Side-chain replacements in a minibinder for the putative monooxygenase YcnE

A tyrosine near the end of the chain marks this site on YcnE, a putative monooxygenase from Eubacteriales. Its ring belongs to a surface made mostly of beta strands, where the starting design, an 89-residue minibinder, is modelled to sit. All structures and changes in binding described here are computational predictions, not experimental observations.

Target sequence: MYGINVIYTMKPGKREEFLAGVTASGAQAAVRREEGCLQYDYFTSVDDPDKLLLLEKWTTRETQKVHMGQPHMALIQEVKDRYAADTILETYDLP

Starting binder: GLTVEDVKEAAGRYGFKVIDVWYRNGETKGIIFAFDPFPDRYILNVWFRDNGEIVIEFYSRPADPDKAREIFEEMAEKAVKEIEEYLAQ

Each trial alters the best design so far and is compared with it. Only replacements from favored trials carry forward.

Q: How does the binder fare with methionine in place of Trp22 and tyrosine in place of Arg61?

A: The calculation disfavors the pair. Trp22, on the first strand, covers target Gly3, Ile4, Asn5, Leu55, Tyr92 and Leu94, while loop residue Arg61 forms a salt bridge with target Asp41. The variant cannot be placed reliably, so its contacts are unknown.

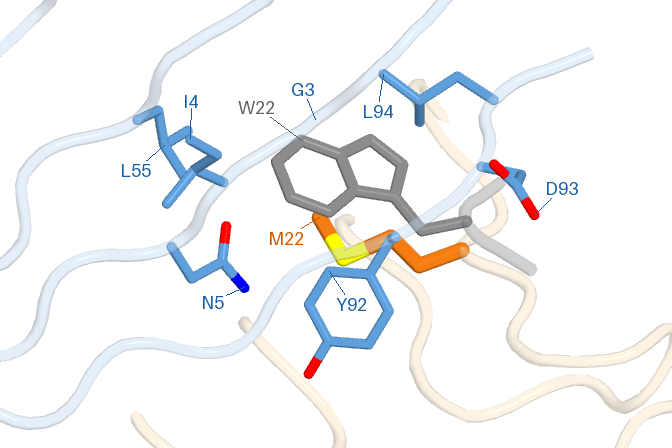
Methionine (new, orange) in place of Trp22 (old, gray), with target residues in blue, including Leu55, Tyr92 and Leu94. Only one of the repeated predictions is pictured each time, with dashes for its possible hydrogen bonds; only those that persist from model to model count as bonds in the text.

Q: What about leucine in place of Phe58 and alanine in place of Arg61?

A: This pair is favored and carries forward. On the fourth strand, Leu58 preserves the backbone hydrogen bond and packing with target Val46. Ala61 gives up the salt bridge but removes a positive charge near target Arg32, which may be a worthwhile trade.

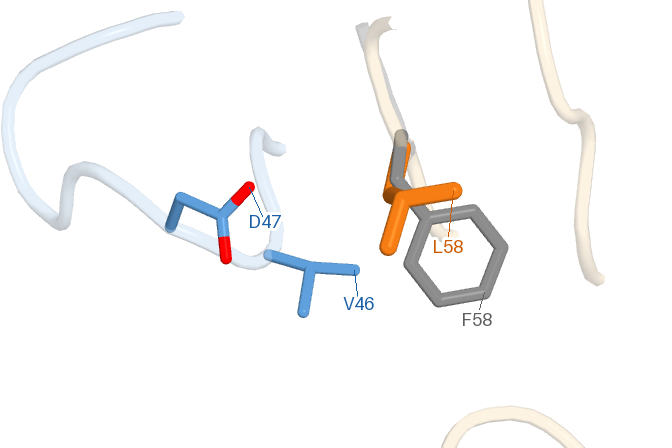
Leucine in place of Phe58, beside target Val46 and Asp47.

Q: What follows from phenylalanine in place of Asp20, valine in place of Ile43 and glutamate in place of Arg49?

A: The set is strongly disfavored. Phe20 finds target Leu55 and Tyr92, and Val43 stays against target Phe43, but the binder shifts. The salt bridges from Asp20 to target Lys57 and from Arg49 to target Glu90 disappear, and the new packing apparently cannot compensate.

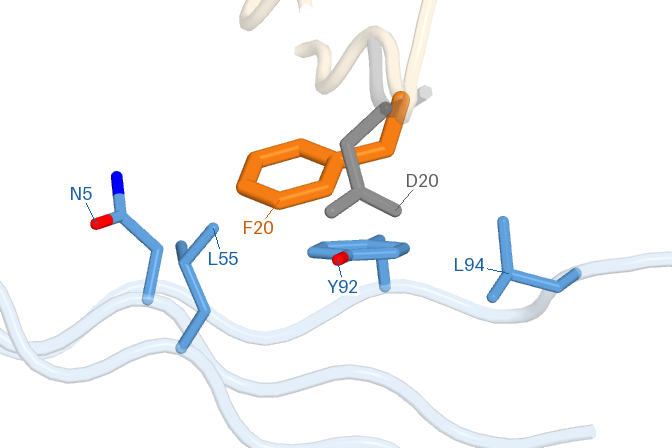
Phenylalanine in place of Asp20 near target Asn5, Leu55 and Tyr92, with the old binder overlaid on the new pose.

Q: What happens with asparagine in place of Tyr23, valine in place of Tyr59 and tyrosine in place of Ala61?

A: The calculation disfavors them. The binder docks differently: position 23 switches its backbone pairing from target Asp93 to Thr44, while Val59 and Tyr61 meet target Tyr92 and Thr91. Losing the ring that lay against target Phe43 and Leu53 may help unseat it.

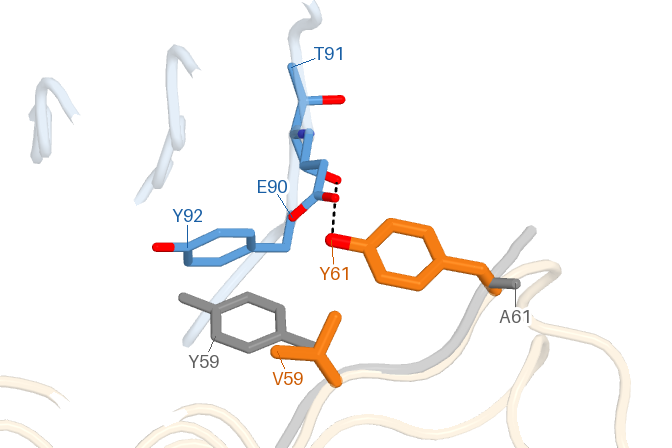
Valine in place of Tyr59 and tyrosine in place of Ala61 near target Thr91 and Tyr92, with the old binder overlaid on the new pose.

Q: How do leucine in place of Ile32 and alanine in place of Ser60 fare?

A: They are disfavored. Leu32 still touches target Leu55, and Ala60 keeps the backbone bonds to target Thr44, so local contacts explain little. Elsewhere, links to target Leu19, Glu90 and Thr91 vanish, and binder Glu77 approaches the similarly charged target Asp47.

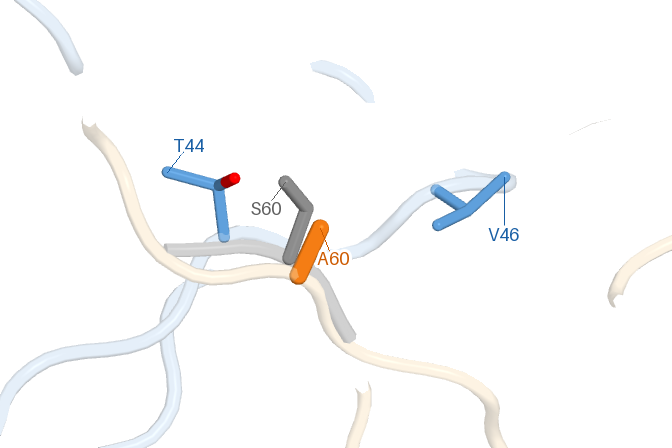
Alanine in place of Ser60, beside target Thr44 and Val46.

Q: What about glutamate in place of Arg24, arginine in place of Ile43 and tyrosine in place of Leu58?

A: This combination is disfavored. Arg43 and Tyr58 retain their predecessors' partners, but Glu24 brings negative charge near target Asp93, whose backbone bond to binder Tyr23 is lost. Repulsion may disturb that strand pairing.

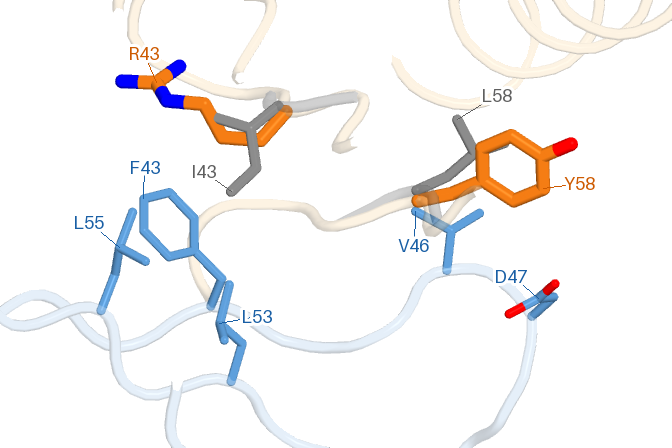
Tyrosine in place of Leu58 and arginine in place of Ile43, near target Val46 and Phe43.

Q: What comes of serine in place of Gly30 and lysine in place of Glu84?

A: The calculation disfavors the variant. Neither original residue holds the target, and of the new ones only Ser30 grazes it, at Asn5. The cost may be indirect: binder Trp47 gains contacts, but Arg24 lets go of target Thr91 and Tyr92, and Ile32 of target Leu55.

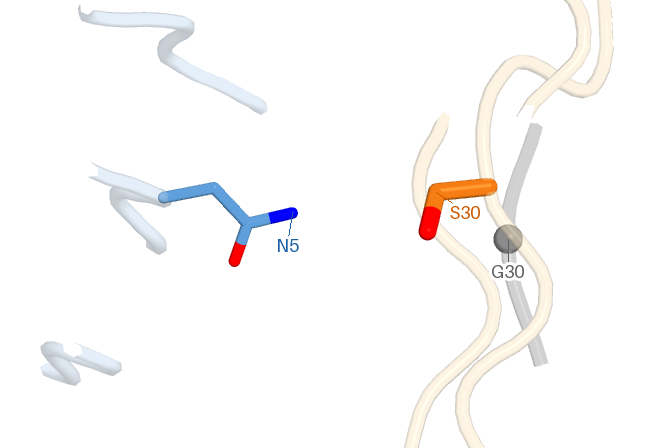
Serine in place of Gly30, near target Asn5.

Q: How does the binder respond to leucine in place of Arg24, glutamate in place of Ser60 and lysine in place of Ala61?

A: The result is strongly disfavored. Leu24 loses arginine's hydrogen bond to target Thr91 and its contact with Tyr92, while Glu60 keeps its backbone bonds. Lys61 pairs with target Asp41 but returns positive charge to the vicinity of target Arg32. Both Leu24 and Lys61 are plausible liabilities.

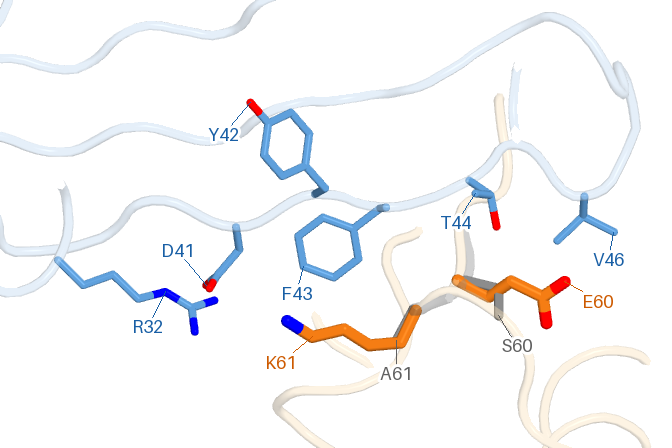
Glutamate in place of Ser60 and lysine in place of Ala61, with target Arg32, Asp41 and Thr44.

Q: What happens with asparagine in place of Asp64, lysine in place of Ile71 and lysine in place of Glu84?

A: The calculation strongly favors the set, and all three carry forward. These loop and helix positions make no lasting target contact before or after, so contacts cannot explain the gain. Each replacement makes the binder less negative, which might suit an acidic target.

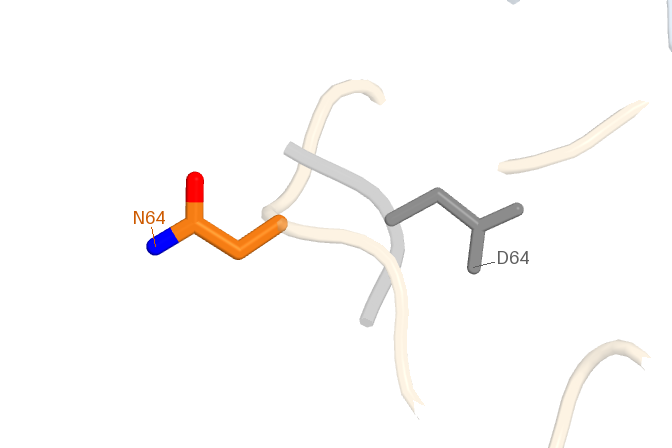
Asparagine in place of Asp64, with no target residue close enough to show.

Q: What about phenylalanine in place of Arg24, serine in place of Asn25 and glutamate in place of Arg69?

A: These are disfavored. A phenyl ring cannot supply arginine's hydrogen bond to the backbone of target Thr91, a possible cost. Positions 25 and 69 also lose their glancing contacts with target Asp93 and Val46.

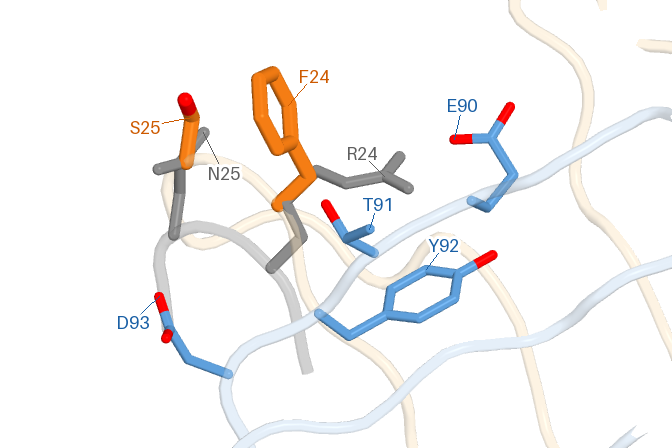
Phenylalanine in place of Arg24 and serine in place of Asn25, beside target Glu90 through Asp93.

Q: How do isoleucine in place of Trp22 and glutamate in place of Ser60 fare?

A: The pair is disfavored by the calculation. Glu60 maintains the bonds to target Thr44, but Ile22 reaches only target Tyr92, and binder Tyr23 parts from target Asp93 and Pro95. A short, branched side chain may support this strand less well than a ring.

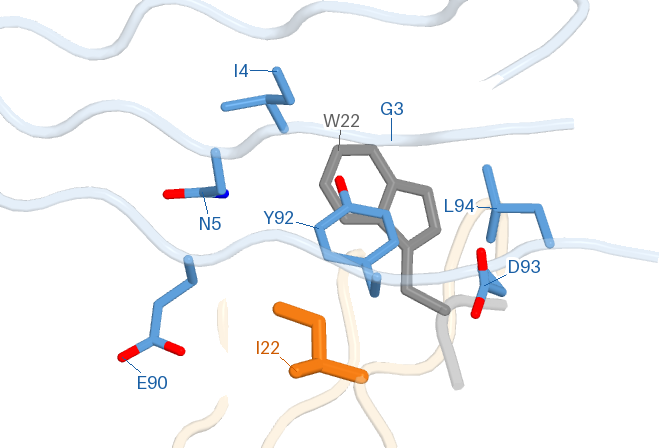
Isoleucine in place of Trp22, with target Asn5, Tyr92 and Leu94.

Q: What follows from glutamine in place of Val21 and valine in place of Tyr23?

A: The calculation strongly disfavors them. Position 21 still only brushes the target. Val23 keeps the backbone bond to target Asp93 but stops packing against it, and binder Arg24 loses its bond to target Thr91. These modest changes seem only a partial explanation.

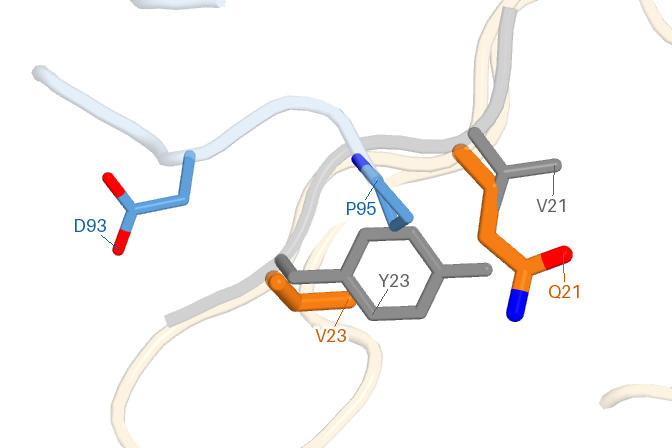
Valine in place of Tyr23 and glutamine in place of Val21, near target Asp93 and Pro95.

Q: What comes of isoleucine in place of both Arg49 and Glu57?

A: The change is disfavored. Salt bridges to target Glu90 and Lys51 give way to nonpolar contacts, including target Ile7 and Phe43. The binder shifts and its Tyr23 loses backbone pairing, suggesting that the new packing draws it out of alignment.

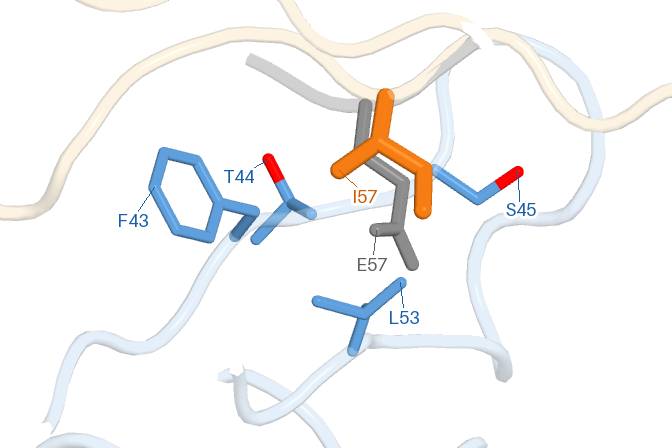
Isoleucine in place of Glu57 near target Phe43, Thr44 and Leu53, with the old binder overlaid on the new pose.

Q: What happens with histidine in place of Trp22 and threonine in place of Arg24?

A: The calculation disfavors this pair. His22 retains only target Tyr92 and Leu94, while Thr24 merely skims the target and makes no bond to its Thr91. Threonine may be too short, though the two effects cannot be separated.

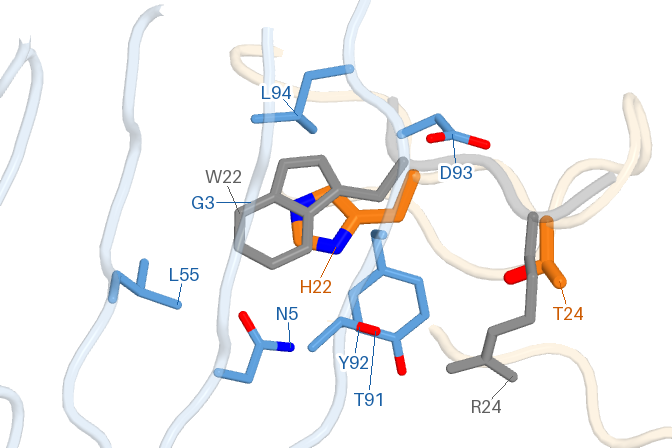
Histidine in place of Trp22 and threonine in place of Arg24, with target Thr91, Tyr92 and Leu94.

Q: What about glutamine in place of Arg49 and threonine in place of Ala61?

A: They are neither favored nor disfavored, so the best design so far stands. Gln49 loses the salt bridge to target Glu90, while Thr61 settles against target Phe43. Either the bridge matters little, or gains here and at target Thr44 and Val46 offset it.

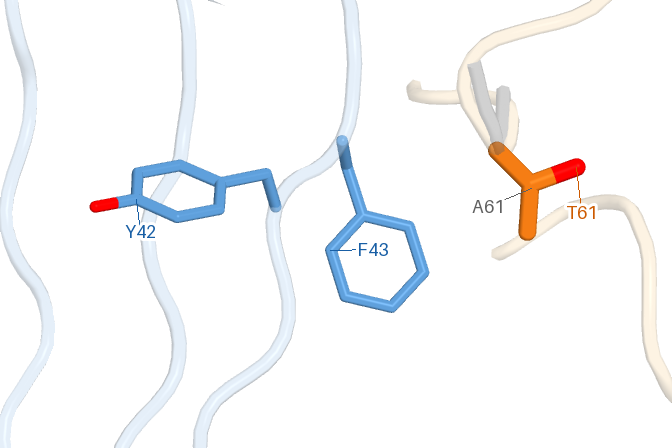
Threonine in place of Ala61, beside target Tyr42 and Phe43.

Q: How do tyrosine in place of Trp22 and alanine in place of Ser60 fare?

A: The pair is favored by the calculation and is kept. Ala60 preserves the bonds to target Thr44, which need only its backbone. Tyr22 covers less than tryptophan, resting on target Tyr92 and Leu94 just as histidine does, so the contacts leave the gain unexplained.

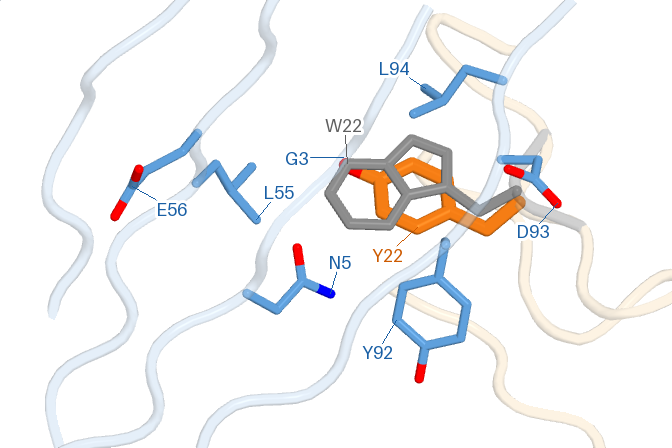
Tyrosine in place of Trp22, with target Leu55, Tyr92 and Leu94.

Q: What follows from phenylalanine in place of Tyr23 and leucine in place of Ala61?

A: This variant is strongly disfavored. Phe23 keeps its hold on target Asp93 and Pro95, and Leu61 adds packing against target Phe43. The missing hydroxyl or the extra loop bulk could matter, but the contacts reveal no cause.

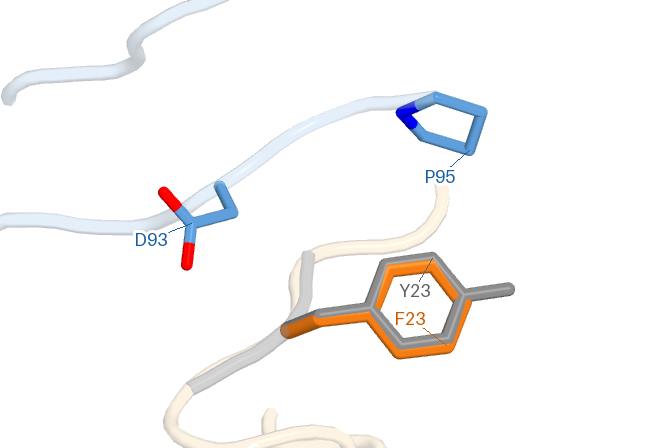
Phenylalanine in place of Tyr23, beside target Asp93 and Pro95.

Q: What comes of lysine in place of Asp20 and tryptophan in place of Ala61?

A: The calculation strongly disfavors the two. Lys20 trades the salt bridge with target Lys57 for a hydrogen bond to target Gln39, probably a poor exchange. Trp61 hardly engages the target despite its size, and binder Tyr23 and Arg24 lose some packing.

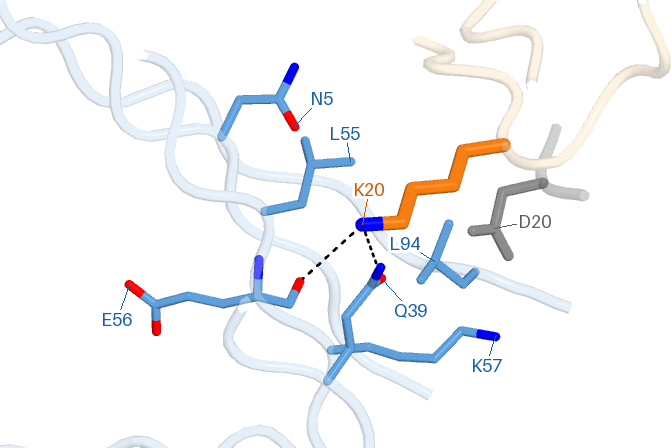
Lysine in place of Asp20, with target Gln39, Lys57 and Leu94.

The best design overall carries Tyr22, Leu58, Ala60, Ala61, Asn64, Lys71 and Lys84. It is strongly favored over the start, and its interface is predicted with confidence.

Final binder: GLTVEDVKEAAGRYGFKVIDVYYRNGETKGIIFAFDPFPDRYILNVWFRDNGEIVIELYAAPANPDKAREKFEEMAEKAVKEIKEYLAQ

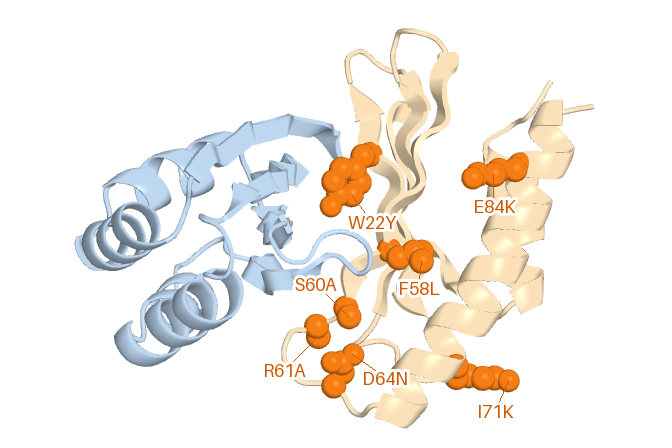
The final complex, with the target pale blue, the binder pale orange and side chains that differ from the start as orange spheres.

The predictions favor a binder that pairs its backbone with two stretches of the target: Tyr23 with target Asp93, and Leu58 and Ala60 with target Val46 and Thr44. Aromatic and aliphatic side chains complete the interface. Binder Tyr22 and Trp47 lie against target Tyr92, Ile43 and Tyr59 against target Phe43, and Ile32 against target Leu55. Acids at binder positions 20 and 57 meet target Lys57 and Lys51, and Arg24 reaches the backbone of target Thr91.

Because replacements come in groups, preferences at single positions are inferences. The calculation appears to favor tyrosine or tryptophan at binder position 22, tyrosine at 23 and 59, arginine at 24, small residues at 60 and 61, and less negative charge away from the interface. It argues against crowding position 61, replacing Arg24, or trading the acids at 20 and 57 for extra nonpolar contact.